Interviewer: How does a small protein grip a site that mixes an exposed strand edge, which needs hydrogen bonds, with greasy patches and charged loops? Our target is a putative restriction endonuclease domain-containing protein from Cyanophyceae, and our minibinder has 87 residues.

Target: MSPSDSLEDSQTKMREYIDNQVKLGWLINRKTRQVEIYRQEKPTQVLDSPTQLFGEDILPGFILNLQLVW

Starting binder: MKRSLSERLARAARRNPNVSYGYPSVPASRFSSAVRRFVAAVARAARETDEDLVVVPFRAEREGDRVRFVIITNVSADDFFRALAEQ

Here is the predicted structure of the unmutated complex.
Amino acid sequence: MSPSDSLEDSQTKMREYIDNQVKLGWLINRKTRQVEIYRQEKPTQVLDSPTQLFGEDILPGFILNLQLVW
Amino acid sequence: MKRSLSERLARAARRNPNVSYGYPSVPASRFSSAVRRFVAAVARAARETDEDLVVVPFRAEREGDRVRFVIITNVSADDFFRALAEQ
Repeated sequence: MSPSDSLEDSQTKMREYIDNQVKLGWLINRKTRQVEIYRQEKPTQVLDSPTQLFGEDILPGFILNLQLVW
Repeated sequence: MKRSLSERLARAARRNPNVSYGYPSVPASRFSSAVRRFVAAVARAARETDEDLVVVPFRAEREGDRVRFVIITNVSADDFFRALAEQ
């Protein structure tokens, strides 16, 4: 599976998860350092090179330091 | 319980060798650290296999003093558990 072929598949899967009771999803692209945030009933948000992600209402007080991921 | 969603996620993970499946049940007091350890293991596995994408869908349910969450990711179960053991 190549990175370019899997991006569209992962985006489709993430939308399917959101449609099936997943409330928050992160699609983290380590090559571009972009993060897509998926939420129910909201447009996908794209962040360029963020340093942190927040758990919001699903994971109150949770902060992910993206140095663990890059 | 919402078995059909969990079963659908588990089935998807088994059909795609780059998708691993896990939903630890942990005491609520350990929930944030458990999620961090899980995500760190996914990220480590992705780096070690030259995988560009890390996929982290979240579903969490509180069950009394415990929290159960379901995460599906794009790394294999073998790579995930190896990375988890190395932490």

Designer: We can compare each mutant with the reference, meaning the best design so far. All the structures and binding effects here are computed, and none is measured.

Interviewer: Take P57V. Binder Pro57 lies in the second strand, which pairs with the target's edge, and touches target Met14, Tyr17 and Val22.

Designer: This mutant is predicted to bind more tightly and becomes the reference. Valine keeps the same partners, while binder Arg15 gains a salt bridge to target Glu16. Proline suits strands poorly, so removing it probably helps the backbone settle.

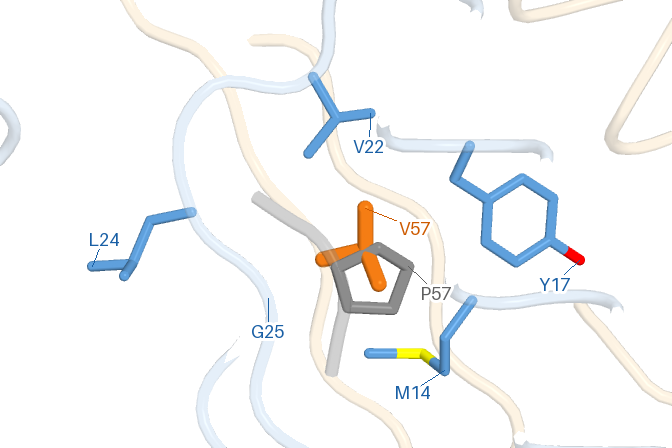
P57V beside target Met14, Tyr17 and Val22, with the old side chain gray, the new one orange and target residues blue. Each close-up shows one of several predicted models, with close polar atoms joined by dashes; the text follows the consensus of the predictions, so the two can differ.

Interviewer: What about A40N/R47K/V56I/F58L? In the binder's second helix, Ala40 has no lasting contact and Arg47 grazes target Arg30 and Leu68. On its strand, Val56 pairs with target Trp26, and Phe58 rests against target Leu24, Trp26, Ile58 and Leu59.

Designer: It is predicted to bind more tightly, so all four edits carry forward. Lys47 meets target Val69 and Trp70, and Asn40 brushes target Leu64 and Leu68. Ile56 keeps its pairing, and Leu58 still covers target Ile58 and Leu59. Hydrophobic fit may improve, but no single edit can take the credit.

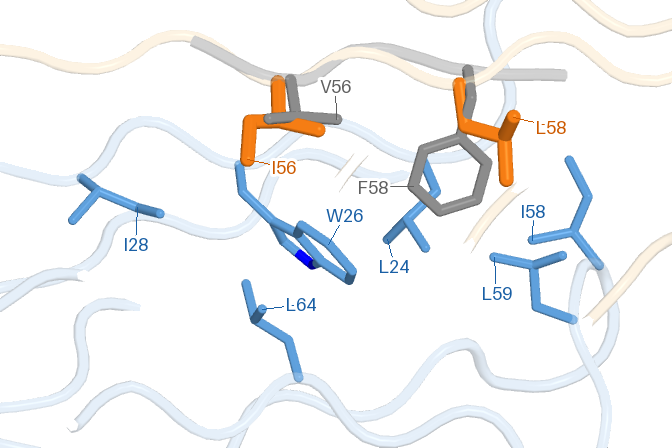
F58L and V56I near target Leu24, Trp26, Ile58 and Leu59.

Interviewer: And F31V/K47P/L53V/A60N? Binder Phe31 touches target Leu59, Lys47 has those new partners, Leu53 sits against target Ser6, Leu7 and Asn29, and Ala60 meets target Ile58.

Designer: That combination is predicted to bind far more weakly. Val31 loses contact, Pro47 only skims the surface, and Val53 trades target Ser6 and Leu7 for Leu27. Asn60 keeps its partner. Shorter side chains and a proline in a helix could both contribute.

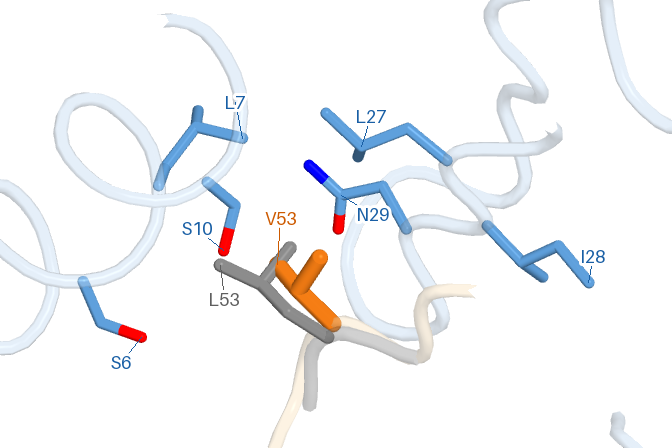
L53V among target Ser6, Leu7, Leu27 and Asn29.

Interviewer: Consider V35L/D52S/L53I/I56L. Binder Val35 touches target Leu59. Flanking the binder's Leu53, its Asp52 and Ile56 make backbone bonds to target Arg30 and Trp26.

Designer: The mutant is predicted to bind more weakly. Those bonds survive and Leu35 adds target Phe62, but Ile53 exchanges target Ser6 for Leu27, and binder Phe31 and Arg36 lose their packing. Even conservative shape changes may unsettle neighbours.

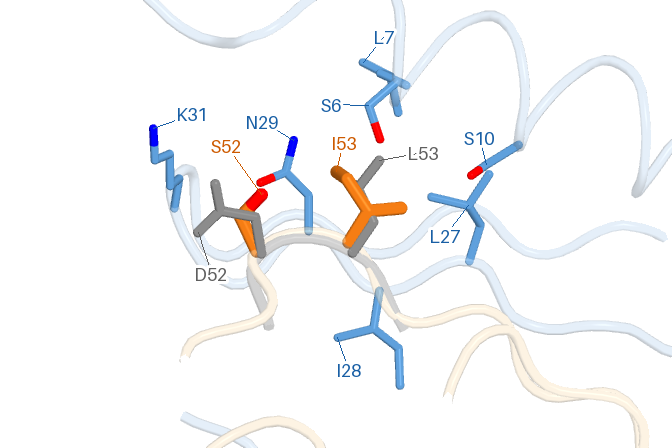
L53I and D52S near target Ser6, Leu7, Asn29 and Lys31.

Interviewer: How does V19M/V55I/A60R fare? Binder Val19 has no regular partner, Val55 grazes target Met14, Trp26 and Leu27, and Ala60 touches target Ile58.

Designer: It is predicted to bind more weakly. Ile55 settles against target Met14 and Leu27, but Met19 merely brushes target Tyr17, and Arg60 target Asp57 and Ile58. Arginine may fit poorly, though this mutant doesn't isolate it.

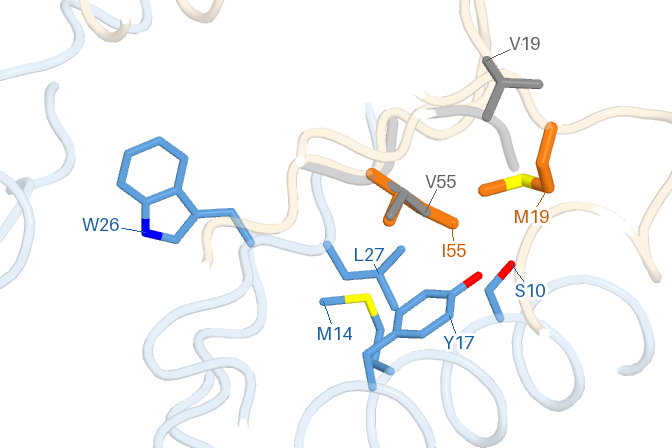
V55I and V19M near target Met14, Tyr17 and Leu27.

Interviewer: What of A12L alone? Ala12, in the binder's first helix, makes no persistent contact.

Designer: With leucine there, the design is predicted to bind far more weakly. Leu12 reaches target Tyr17 and Asn20, but binder Asn18 loses its hydrogen bond to that tyrosine, and binder Leu58 leaves target Ile58. The added bulk seems to displace more useful contacts.

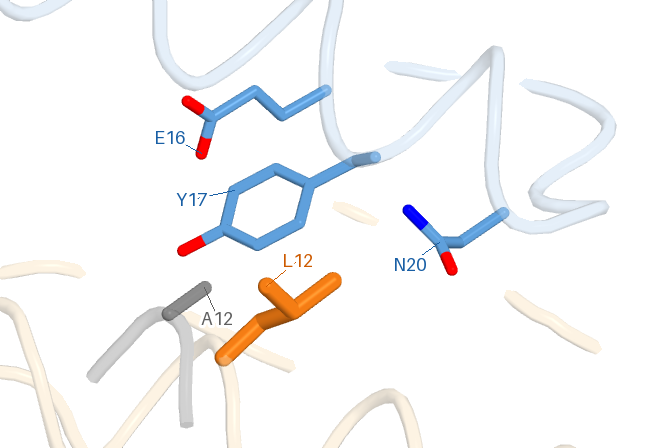
A12L beside target Glu16, Tyr17 and Asn20.

Interviewer: And R8H/K47D/D50W? Binder Arg8 has no steady partner, Lys47 lies against target Val69 and Trp70, and loop residue Asp50 forms a salt bridge with target Arg30.

Designer: This one is predicted to bind far more weakly. It has no reliable placement on the target, so new contacts can't be described. Losing the bridge and reversing a charge are plausible causes only.

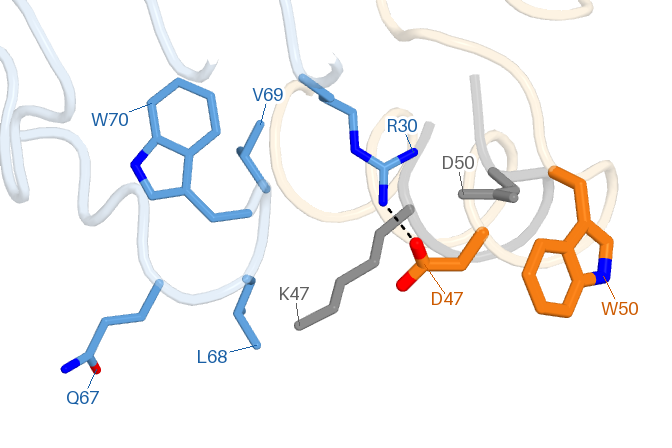
K47D and D50W with target Arg30, Val69 and Trp70.

Interviewer: What happens with N18G/V54I/F69L? Binder Asn18 hydrogen-bonds from a loop to target Tyr17, Val54 pairs with target Ile28, and Phe69, in the third strand, is off the interface.

Designer: The result is predicted to bind far more weakly. Ile54 keeps the pairing and Leu69 stays out of contact, but Gly18 loses the tyrosine and the binder shifts. A looser loop or altered internal packing might be responsible.

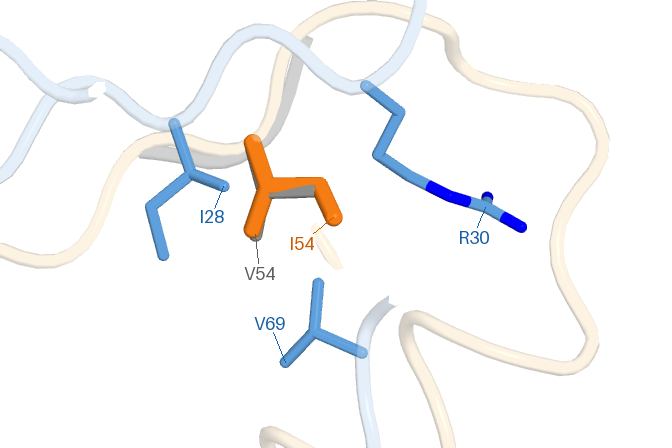
V54I near target Ile28, Arg30 and Val69.

Interviewer: Take A12Y/F31V/I56V/R59Q. Binder Ala12 is unengaged, Phe31 and Ile56 touch target Leu59 and Trp26 respectively, and Arg59 skims target Gln21 and Val22.

Designer: It is predicted to bind more weakly. Val56 stays paired and Gln59 makes only light contacts. Tyr12 meets target Tyr17, which again loses its bond to binder Asn18, and Val31 scarcely reaches target Leu59. Those losses may outweigh the new packing.

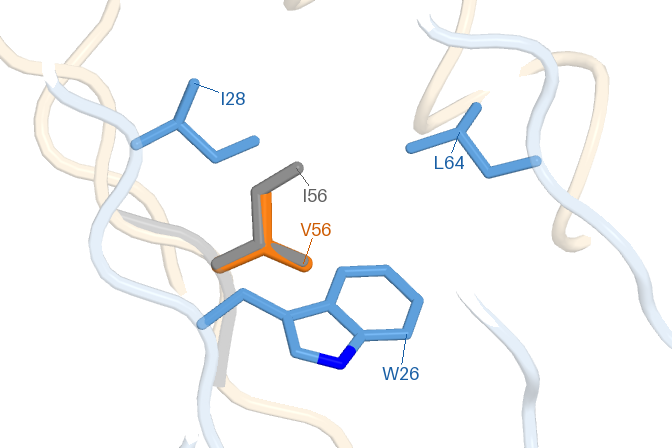
I56V beside target Trp26, Ile28 and Leu64.

Interviewer: And N16E/A46D/E51Q? Binder Asn16 grazes target Lys13, while Ala46 grazes target Arg30 and Glu51 bonds to that arginine through its backbone.

Designer: This mutant is predicted to bind far more weakly. Acids near basic residues sound attractive, but no trustworthy arrangement of the complex emerges, so contacts can't explain the result.

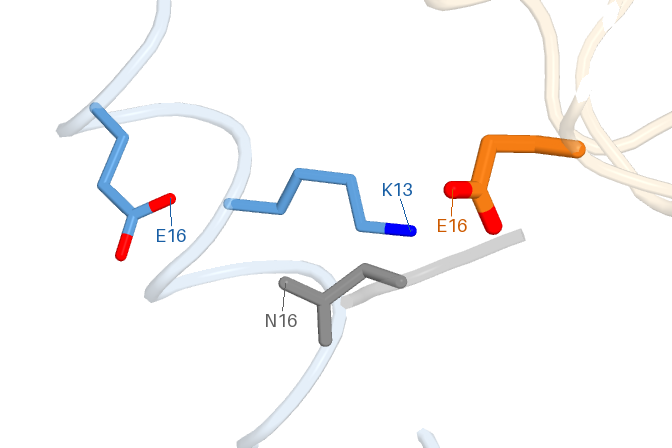
N16E near target Lys13 and Glu16, with the mutant laid onto the earlier design's pose.

Interviewer: How about V35A/D50E/E51Q/L53D? Binder Val35 touches target Leu59, Asp50 and Glu51 hold target Arg30, and Leu53 contacts target Ser6, Leu7 and Asn29.

Designer: It is predicted to bind far more weakly. Ala35 keeps its partner, but the binder shifts, and Glu50 and Gln51 hardly reach the arginine. Asp53 hydrogen-bonds to target Asn29 but gives up the packing. A charge beside target Leu7 may be costly.

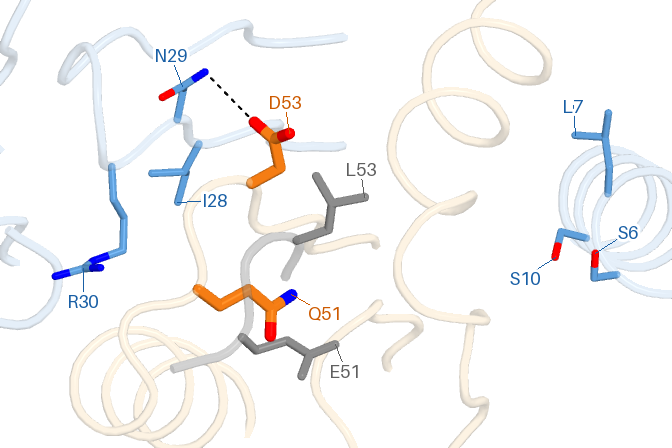
L53D and E51Q near target Leu7, Asn29 and Arg30.

Interviewer: Consider V19M/V39L/V57A. Binder Val19 is unengaged, Val39 touches target Phe62 and Leu64, and Val57 meets target Met14, Tyr17 and Val22.

Designer: This mutant is predicted to bind more tightly and becomes the reference. Met19 has no lasting contact, Leu39 keeps only target Phe62, and Ala57 only target Val22. However, binder Ala43 now meets target Leu64, and the backbones of binder Ala46 and Thr49 bond to target Arg30 as its salt bridge disappears. The helix may seat better, though which edit helps is unclear.

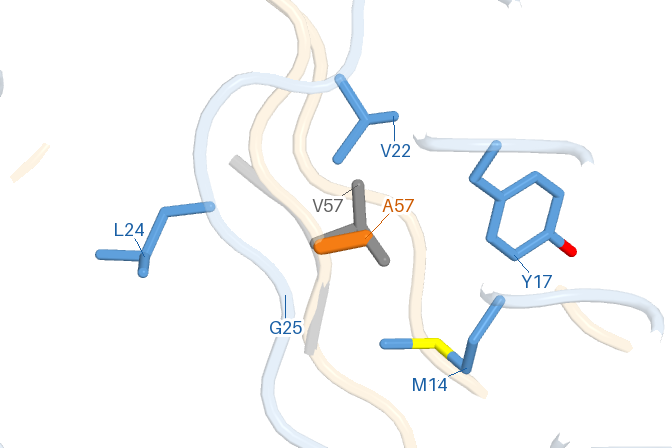
V57A beside target Met14, Tyr17 and Val22.

Interviewer: What does L53N do alone? Binder Leu53 still contacts target Ser6, Leu7 and Asn29.

Designer: It is predicted to bind about as tightly, so the reference stays. Asn53 retains target Leu7, and hydrogen bonds appear elsewhere, to target Ser4 and Lys13, perhaps compensating. Leucine is apparently not essential here.

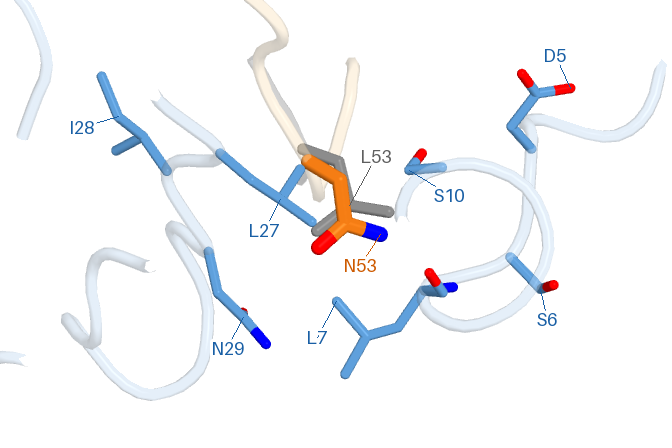
L53N among target Ser6, Leu7 and Asn29.

Interviewer: And A60R by itself? Binder Ala60 now lightly touches target Gln21, Lys23 and Ile58.

Designer: The mutant is predicted to bind far more weakly. Arg60 lies against target Ile58 and bonds to its backbone, but binder Phe31 loses that same residue, Leu58 loses target Leu59, and Asn18 loses its hydrogen bond. The long side chain probably disrupts the hydrophobic cluster.

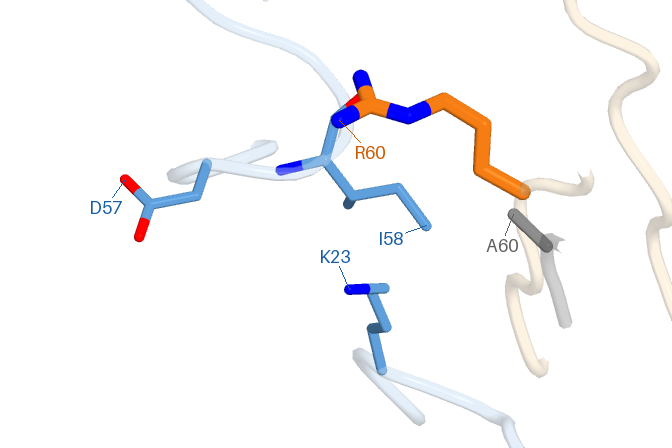
A60R near target Lys23, Asp57 and Ile58.

Interviewer: What about A46S/L53F/L58Y/I72P? Binder Ala46 bonds to target Arg30, Leu53 has its usual partners, Leu58 covers target Ile58 and Leu59, and third-strand Ile72 touches target Tyr17.

Designer: It is predicted to bind far more weakly. All four positions keep those partners and Phe53 adds target Leu27, yet binder Asn18 and Phe31 lose contacts. Proline may distort the binder's sheet, but the new aromatic rings could also be responsible.

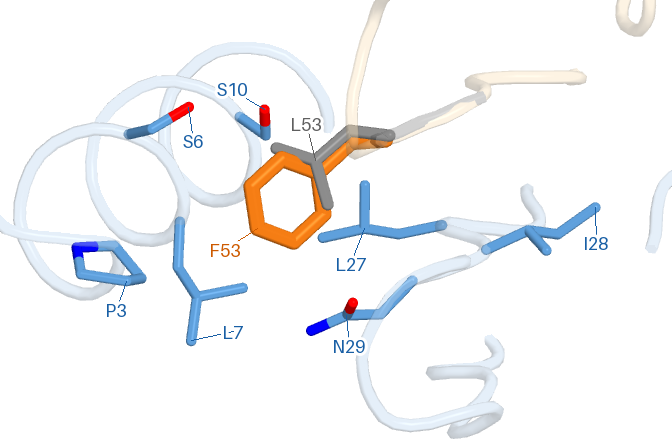
L53F among target Ser6, Leu7, Leu27 and Asn29.

Interviewer: And G22A? Gly22, in the binder's first strand, has no stable target contact.

Designer: With that added methyl, it is predicted to bind far more weakly. Ala22 has no partner either, and the contacts don't explain the drop. The binder's own fold may need glycine there.

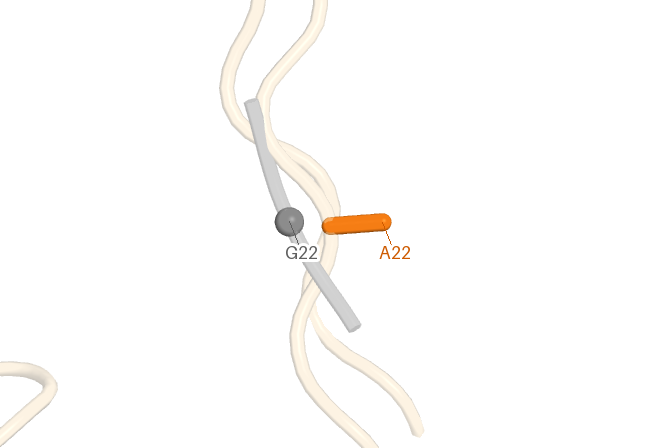
G22A, with no target residue close enough to be drawn.

Interviewer: Which design comes out best overall?

Designer: The one carrying V19M/V39L/A40N/R47K/V56I/P57A/F58L relative to the start. It is predicted to bind far more tightly than the starting binder, with a confidently modelled interface.

Its sequence is: MKRSLSERLARAARRNPNMSYGYPSVPASRFSSAVRRFLNAVARAAKETDEDLVVIALRAEREGDRVRFVIITNVSADDFFRALAEQ

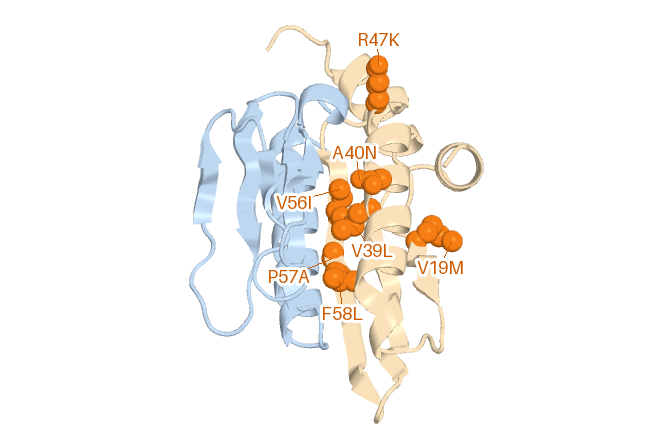
The final complex, with the target pale blue, the binder pale orange and side chains that differ from the start as orange spheres.

Interviewer: So what does this target want from a binder?

Designer: The predictions favor a proline-free strand, with binder Asp52, Val54, Ile56 and Leu58 pairing their backbones along the target edge from Arg30 to Lys23. They favor aliphatic side chains at binder positions 56 and 58, alanine or valine at 57, and leucine or asparagine at 53.

Alongside, hydrophobic binder Phe31, Val35, Leu39 and Ala43 cover target Ile58, Leu59, Phe62 and Leu64, and binder Lys47 reaches target Leu68. Backbone groups hold target Arg30, while binder Asn18 hydrogen-bonds to target Tyr17, a bond missing from many mutants predicted to bind more weakly.

Single edits argue against leucine at binder position 12, alanine at 22 and arginine at 60. Combined edits warn, less certainly, against shrinking Phe31, introducing prolines, or placing aspartate at 46, 47 or 53. A new contact seems worth little if it displaces those around it.